Biochemist: What is this target, and what binds it at the start? The target is a DUF4174 domain-containing protein from Lewinellaceae, and the sequence may be one domain of a longer protein: MKLLLPLILLTVLPELAGAQSPEDFRWKSRVVVLFTPAMDDPLFVEQYELLRARVEELDERQVQIVMATPNGERENSGMFLGESASAHYYDYFSAAPYQLELVLVGLDGTEKYRARNTITPVSVLLELIDGMPMRQRELKQGYGNESRISKKGKNIPPRKGGG
The binder is an 80-residue helical minibinder, and its starting sequence is: QTLADAMEEFFTPEEVEKKGPQAKEFLEADPDFARAYRIHVRRVLQARTPEQRRQRLENLFQLFNPQERLFRRRRRRQQQ

Structural biologist: DUF marks a domain of unknown function, so the surface itself has to be the guide. The target's site combines helical residues (P42, L43, E46, L50, R54, V122, S123, V124, E127), strand residues Y113 and R116, and loop residues N117, T118, I119 and P121. It is therefore a mix of greasy patches, charges and exposed polar groups. Every structure here is a computed model, and each verdict on binding comes from a predicted interface score, not from a measurement.

Biochemist: How does the starting binder sit on that site?

Structural biologist: Mostly through helices 3 and 4. On helix 3, binder D32 forms a salt bridge with target R54, R42 does the same with target E46, and H40 hydrogen-bonds around target T118 and I119. On helix 4, L63 and L70 supply hydrophobic surface, and N59 meets target N117 and T118. This design is the first template.

Biochemist: The first step is I39A, on helix 3. What does I39 do, and what follows?

Structural biologist: I39 packs against target E46. The substitution ranks far worse, and the template stays as it is. With A39, the model finds no binding pose it can trust. Alanine is much smaller than isoleucine, so lost hydrophobic surface is a likely reason.

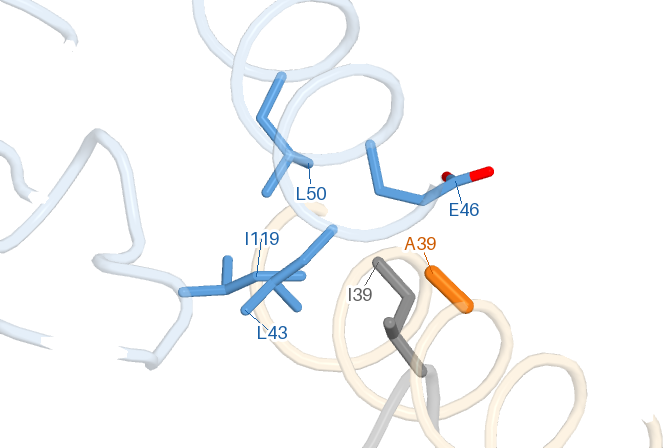
Close-up of I39A, with the old side chain in gray, the new one in orange and target residues L43, E46, L50 and I119 in blue. Each close-up shows one of several predicted models, with close polar atoms joined by dashes; the description keeps to bonds found in a majority of the models.

Biochemist: The next step is K24E, on helix 2. What does K24 touch?

Structural biologist: Nothing on the target with any constancy. The predicted effect is strongly positive, and K24E joins the template. E24 has no steady target contact either, and binder L70 even loses its packing on target S123. The substitution reverses a charge, but the contacts do not explain the gain.

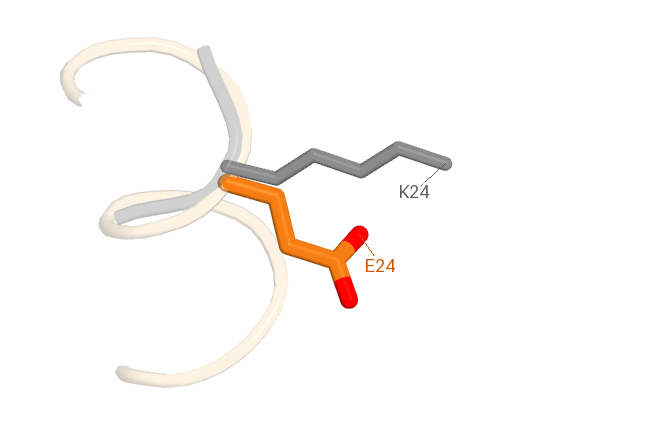
Close-up of K24E, where no target residue is close enough to be drawn.

Biochemist: This step combines R35K and R43L on helix 3 with Q67Y on helix 4. What were the old residues doing?

Structural biologist: R35 packs on target L50, R43 packs on target L43, and Q67 only grazes target P121 and V124. Together, the three substitutions are predicted to improve binding, by a clear but not large margin, and all three enter the template. K35 and L43 of the binder make only light contact, with target L50 and with target P42 and L43 respectively. Y67 packs on target P121 and V124 and hydrogen-bonds to S123.

Biochemist: Does anything move elsewhere?

Structural biologist: Binder I39 now reaches target L50, while H40 and the backbone of L63 each hydrogen-bond to target T118. In exchange, D32 loses its packing on P121, L70 its packing on V124, and R77 its salt bridge with E127. Tyrosine's aromatic ring and hydroxyl suit a site that is both greasy and polar, but no single substitution can claim the gain.

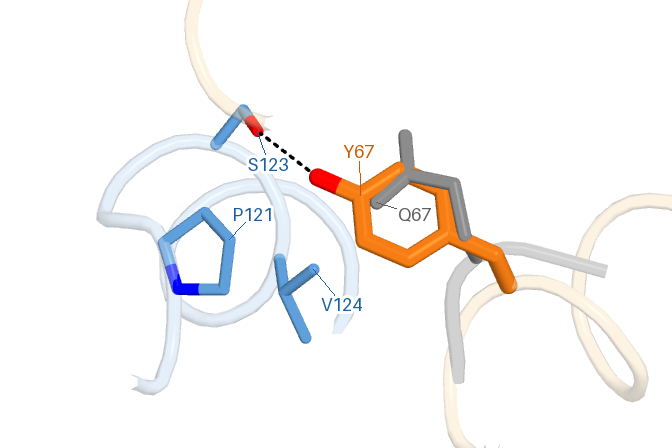
Close-up of Q67Y, with target residues P121, S123 and V124.

Biochemist: Now D32T on helix 3, with N59S and Y67H on helix 4. What is at stake?

Structural biologist: D32 holds target R54 by a salt bridge and also packs on and hydrogen-bonds to S123. N59 packs on target N117, and its backbone hydrogen-bonds to T118. Y67 has the contacts just described. The modelled interface deteriorates badly, to the point that no pose is reliable, so the template is unchanged. Threonine has no charge to offer R54, which may contribute, but the three effects cannot be separated.

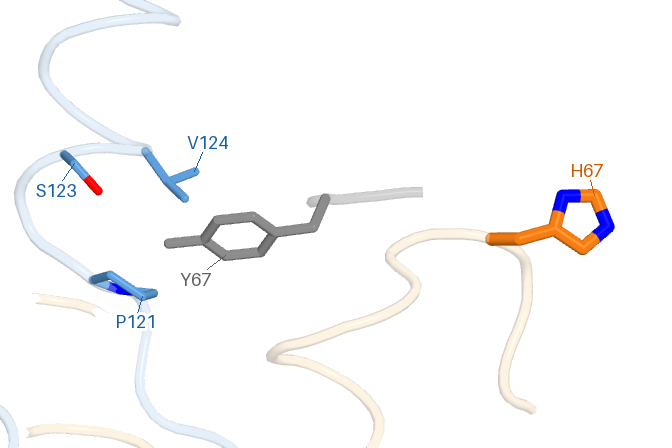
Close-up of Y67H, the variant laid onto the earlier design's pose, with target residues P121, S123 and V124.

Biochemist: Next come H40W and R42K on helix 3 and L70R on helix 4. What do the template residues contribute?

Structural biologist: H40 packs on target T118 and I119 and hydrogen-bonds to T118 and to the backbone of I119. R42 pairs with target E46, and L70 packs on target E127. The trio scores far below the template, which is kept, and the model cannot place the binder with confidence. Tryptophan is much bulkier than histidine and may fit poorly, though K42 and R70 could share the blame.

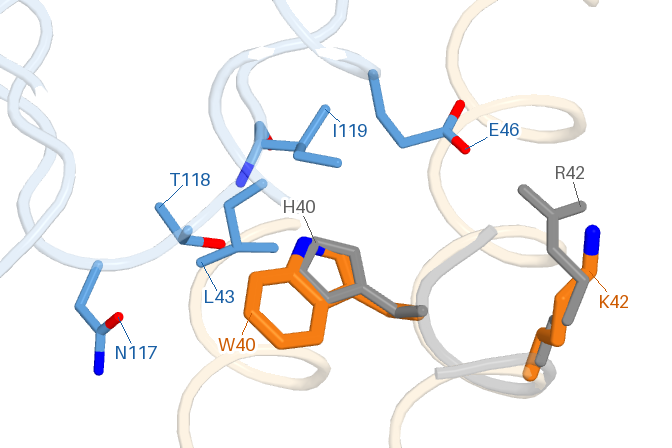
Close-up of H40W and R42K, with target residues L43, E46, N117, T118 and I119.

Biochemist: What about H40M alone?

Structural biologist: The same histidine contacts are in play, with nothing else substituted. H40M is predicted to impair binding severely, and H40 stays. M40 still packs on target T118 and I119, but the histidine's hydrogen bonds are gone. The pose shifts, bringing D32 against target P121 and giving the N59 side chain a hydrogen bond to the backbone of N117. Methionine is greasy and cannot replace histidine's polar role, which is the likely reason.

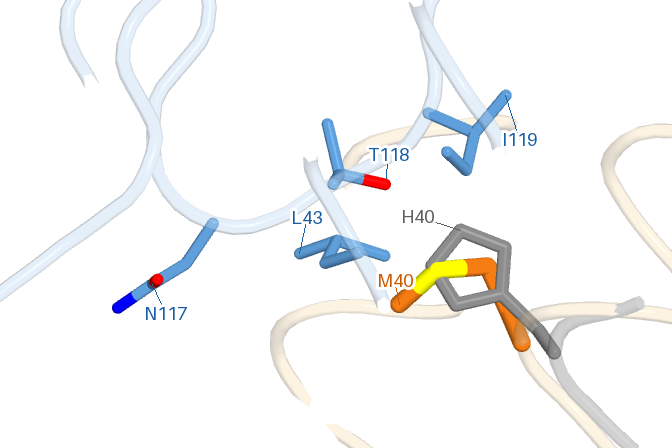
Close-up of H40M, with target residues L43, N117, T118 and I119.

Biochemist: This step joins D32E and A36I on helix 3 with R69M on helix 4. What do they replace?

Structural biologist: D32 has its salt bridge to target R54 and its contacts with S123, A36 packs on target I119, and R69 just brushes target Y113. The set ranks far worse, and none of it is carried forward. Yet contacts are plentiful: E32 keeps the R54 salt bridge, packs on P121 and V122, and hydrogen-bonds to S123 and to the backbone of V122 and S123. I36 packs on target L50, I119 and P121, and M69 on L128.

Biochemist: Then what is lost?

Structural biologist: The pose shifts, I39 leaves target L50, and P66 leaves V124. The added bulk at 32 and 36 may be what displaces the binder, but the step does not isolate it.

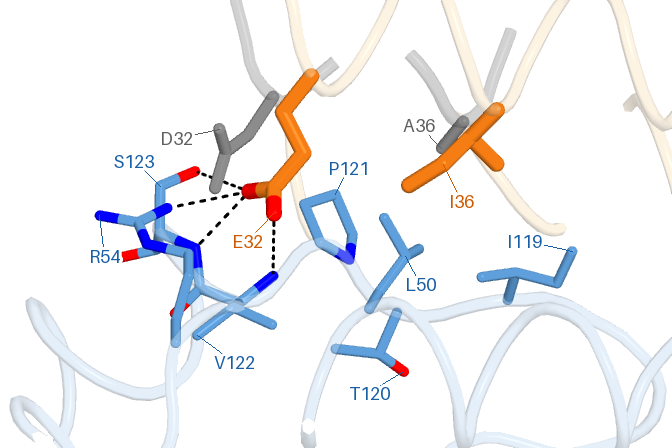
Close-up of D32E and A36I, with target residues L50, R54, I119, T120, P121, V122 and S123.

Biochemist: Next are D30E in the loop before helix 3, H40F on helix 3 and N59H on helix 4. What do the originals do?

Structural biologist: D30 hydrogen-bonds to target S123, H40 holds T118 and I119, and N59 packs on N117 while its backbone bonds to T118. The predicted effect is strongly negative, and the template stands. No dependable pose emerges. Phenylalanine is aromatic like histidine but cannot hydrogen-bond through its side chain, a plausible part of the loss in a step that mixes three substitutions.

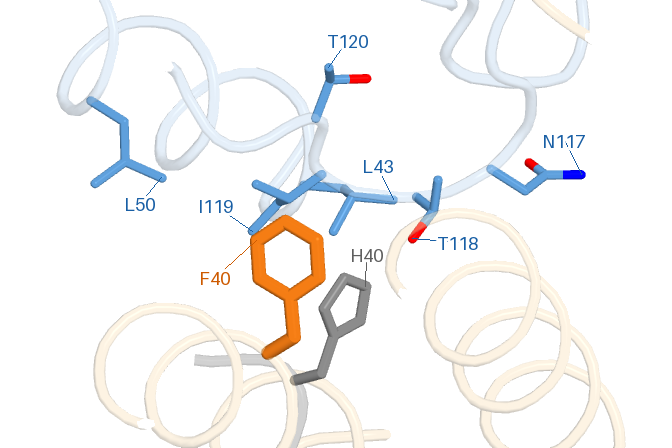
Close-up of H40F, the variant laid onto the earlier design's pose, with target residues L43, L50, N117, T118, I119 and T120.

Biochemist: L63A is on helix 4. What does L63 provide?

Structural biologist: Its side chain packs on target P121, and its backbone hydrogen-bonds to T118. With alanine, the design scores far below the template, so L63 is retained. A63 packs on T118 instead, and the pose shifts. D32 and F33 of the binder move onto target P121, and F33 also onto V124, but H40 and the N59 backbone lose their hydrogen bonds to T118, and P66 loses V124. Alanine probably offers too little hydrophobic surface.

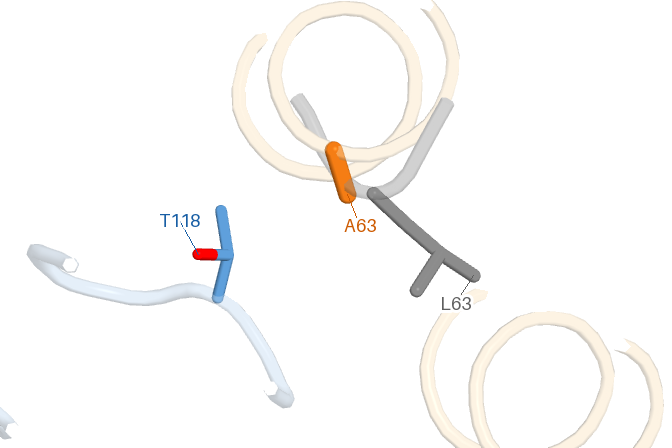
Close-up of L63A, the old binder laid onto the new pose, with target residue T118.

Biochemist: D32P and K35F on helix 3 come together with L70M on helix 4. What do they displace?

Structural biologist: D32's salt bridge to target R54 and its S123 contacts, K35's faint touch on L50, and L70's packing on E127. The modelled interface deteriorates greatly, with no trustworthy pose, and all three substitutions are dropped. Proline cannot supply the negative charge that faces R54, a likely factor, though its share is unknown.

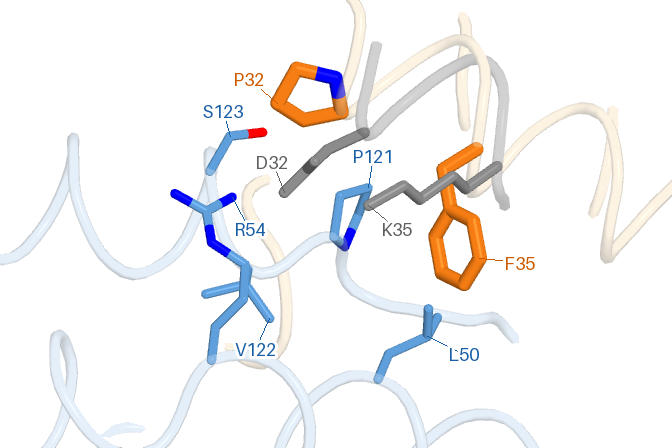
Close-up of D32P and K35F, the variant laid onto the earlier design's pose, with target residues L50, R54, P121, V122 and S123.

Biochemist: And L63Q, back on helix 4?

Structural biologist: The leucine's packing on target P121 is again what is tested. L63Q ranks far worse, and the template keeps its leucine. The model no longer settles on a credible pose. Glutamine is polar where leucine is greasy, which probably suits P121 less well.

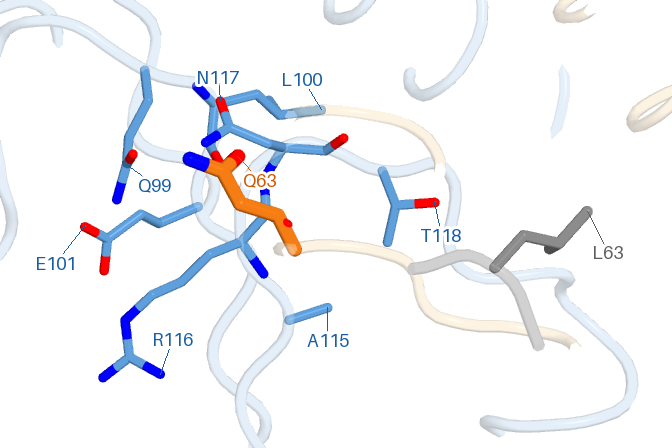
Close-up of L63Q, the variant laid onto the earlier design's pose, with target residues Q99, L100, E101, A115, R116, N117 and T118.

Biochemist: K18R is on helix 2. Does K18 meet the target?

Structural biologist: Not steadily, and neither does R18. The predicted effect is essentially neutral, so K18 remains in the template. Binder I39 does lose its packing on target L50. The positive charge is preserved away from the interface, which fits a result so close to level.

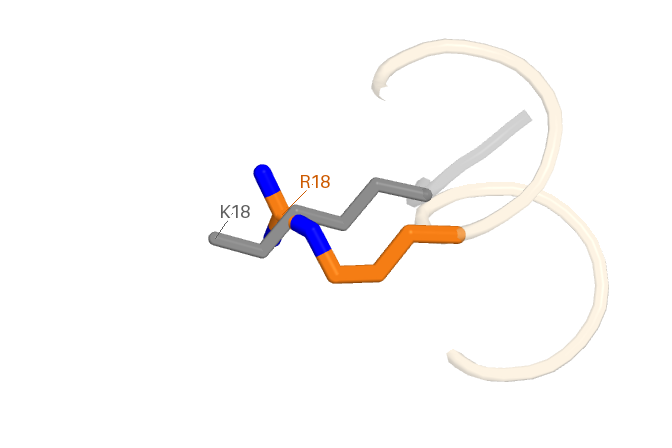
Close-up of K18R, where no target residue is close enough to be drawn.

Biochemist: What does D32E do by itself?

Structural biologist: Here D32's salt bridge to target R54, its packing on S123 and its hydrogen bond to the S123 backbone are tested alone. D32E is predicted to impair binding severely, and the aspartate stays. E32 keeps the salt bridge and packs on R54 and S123, but its hydrogen bond moves to the backbone of V122. The pose shifts, and I39 loses I119. The charge is the same, so glutamate's greater length is the likely problem.

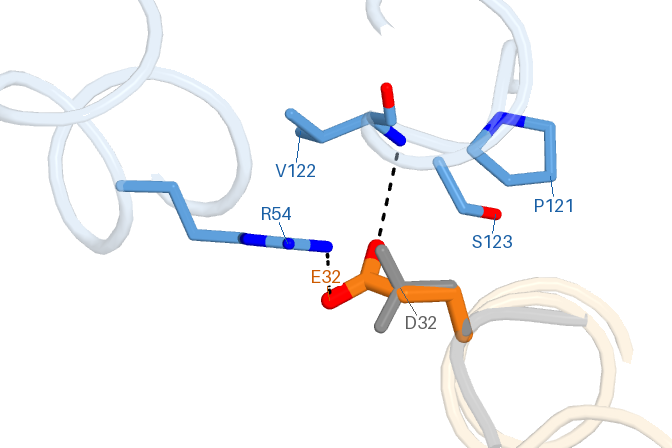
Close-up of D32E, with target residues R54, P121, V122 and S123.

Biochemist: L70Q is on helix 4. What changes there?

Structural biologist: L70 packs on target E127. The glutamine version scores far below the template and is not adopted. Q70 packs on L128 instead. D32 gains P121, but I39 loses I119, P66 loses V124 and Y67 loses P121. Swapping a greasy side chain for a polar one probably weakens the modelled hydrophobic packing.

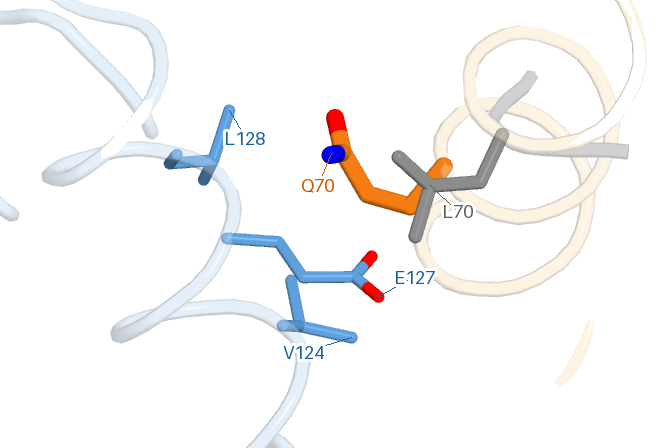
Close-up of L70Q, with target residues V124, E127 and L128.

Biochemist: And L63I, also on helix 4?

Structural biologist: L63 still has its P121 packing and its backbone hydrogen bond to T118. The predicted effect is strongly negative, and leucine holds its place. I63 makes only glancing contact with target T118 and I119, and the pose shifts, with D32 gaining P121. Isoleucine is as hydrophobic and as large as leucine, so the different shape of its side chain is the likelier cause.

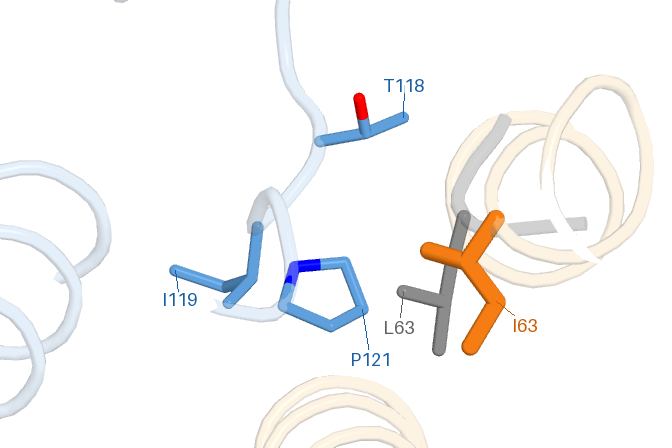
Close-up of L63I, with target residues T118, I119 and P121.

Biochemist: This step puts A6R on helix 1 and K19L on helix 2 together with H40M on helix 3. What do they touch?

Structural biologist: A6 and K19 have no steady target contact, and their replacements have none either. H40 has its familiar bonds and packing at T118 and I119. The combination ranks worse, though less drastically than H40M alone, and the template is unchanged. M40 packs on target L43 and I119, and the N59 side chain gains a hydrogen bond to the N117 backbone. The lost histidine hydrogen bonds again offer a likely reason, but the contacts do not show why the drop is smaller.

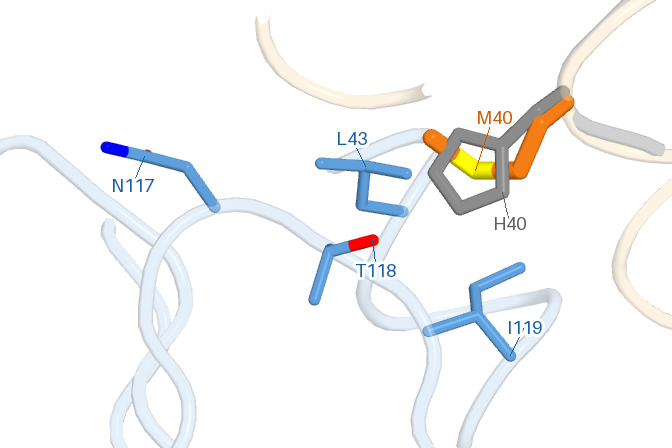
Close-up of H40M, with target residues L43, N117, T118 and I119.

Biochemist: What about D32N, on helix 3?

Structural biologist: D32's salt bridge with target R54 and its S123 contacts are at issue once more. D32N ranks far worse, and D32 stays. No confident placement survives. Asparagine is nearly the same size as aspartate but uncharged, so losing the charge opposite R54 is the probable reason.

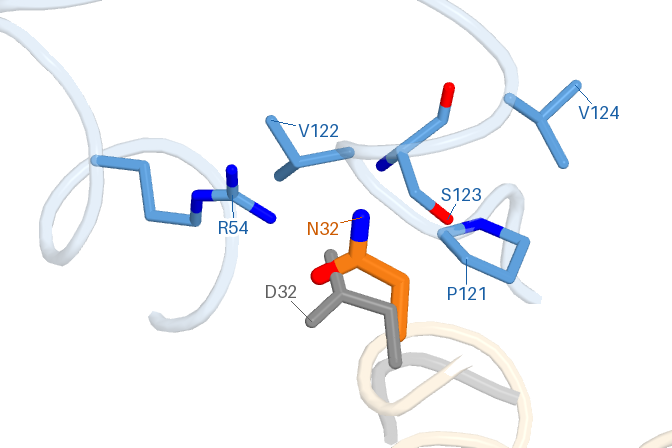
Close-up of D32N, the variant laid onto the earlier design's pose, with target residues R54, P121, V122, S123 and V124.

Biochemist: Which design is best overall?

Structural biologist: The template that already carries K24E, R35K, R43L and Q67Y. It ranks far better than the start, and its modelled interface is confident: QTLADAMEEFFTPEEVEKKGPQAEEFLEADPDFAKAYRIHVRLVLQARTPEQRRQRLENLFQLFNPYERLFRRRRRRQQQ

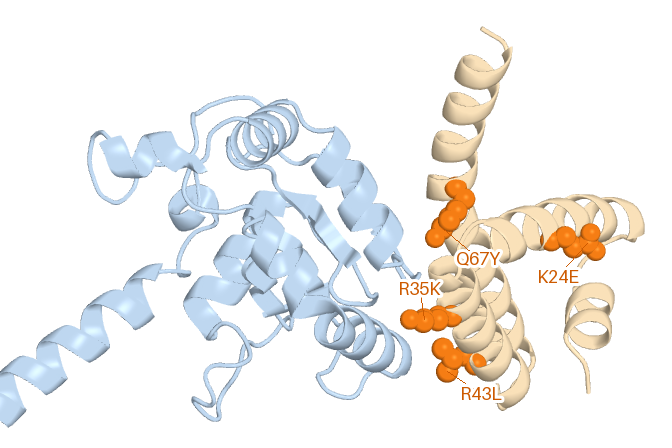
The whole final complex, with the target in pale blue, the binder in pale orange and the side chains that differ from the start as orange spheres.

Biochemist: So what does this target want from a binder?

Structural biologist: The predictions favor an aspartate at 32, facing target R54 and S123. Asparagine and glutamate each fail alone, so both the charge and the short side chain appear to matter. Position 40 favors histidine, which combines packing with hydrogen bonds at target T118 and I119. Methionine alone keeps the packing and still falls far behind, while tryptophan and phenylalanine fail only in mixed steps.

Biochemist: And the greasy positions?

Structural biologist: Position 63 favors leucine specifically, since alanine, glutamine and isoleucine each fare far worse alone. Position 70 also favors leucine: glutamine fails alone, while arginine and methionine were tried only in company. I39 should keep its bulk, judging by alanine in the original design. Y67 looks well matched to target P121, S123 and V124, but its own contribution is never isolated. The same doubt covers R42 opposite target E46, N59 beside N117, and extra bulk at A36.

Away from the interface, K24E brings a large predicted gain that the contacts leave unexplained, so distant charges deserve testing too. Above all, the predictions advise against trading away the charge at 32, the polar histidine at 40 or the leucines on helix 4. They also warn that a variant can gain contacts and still rank far worse.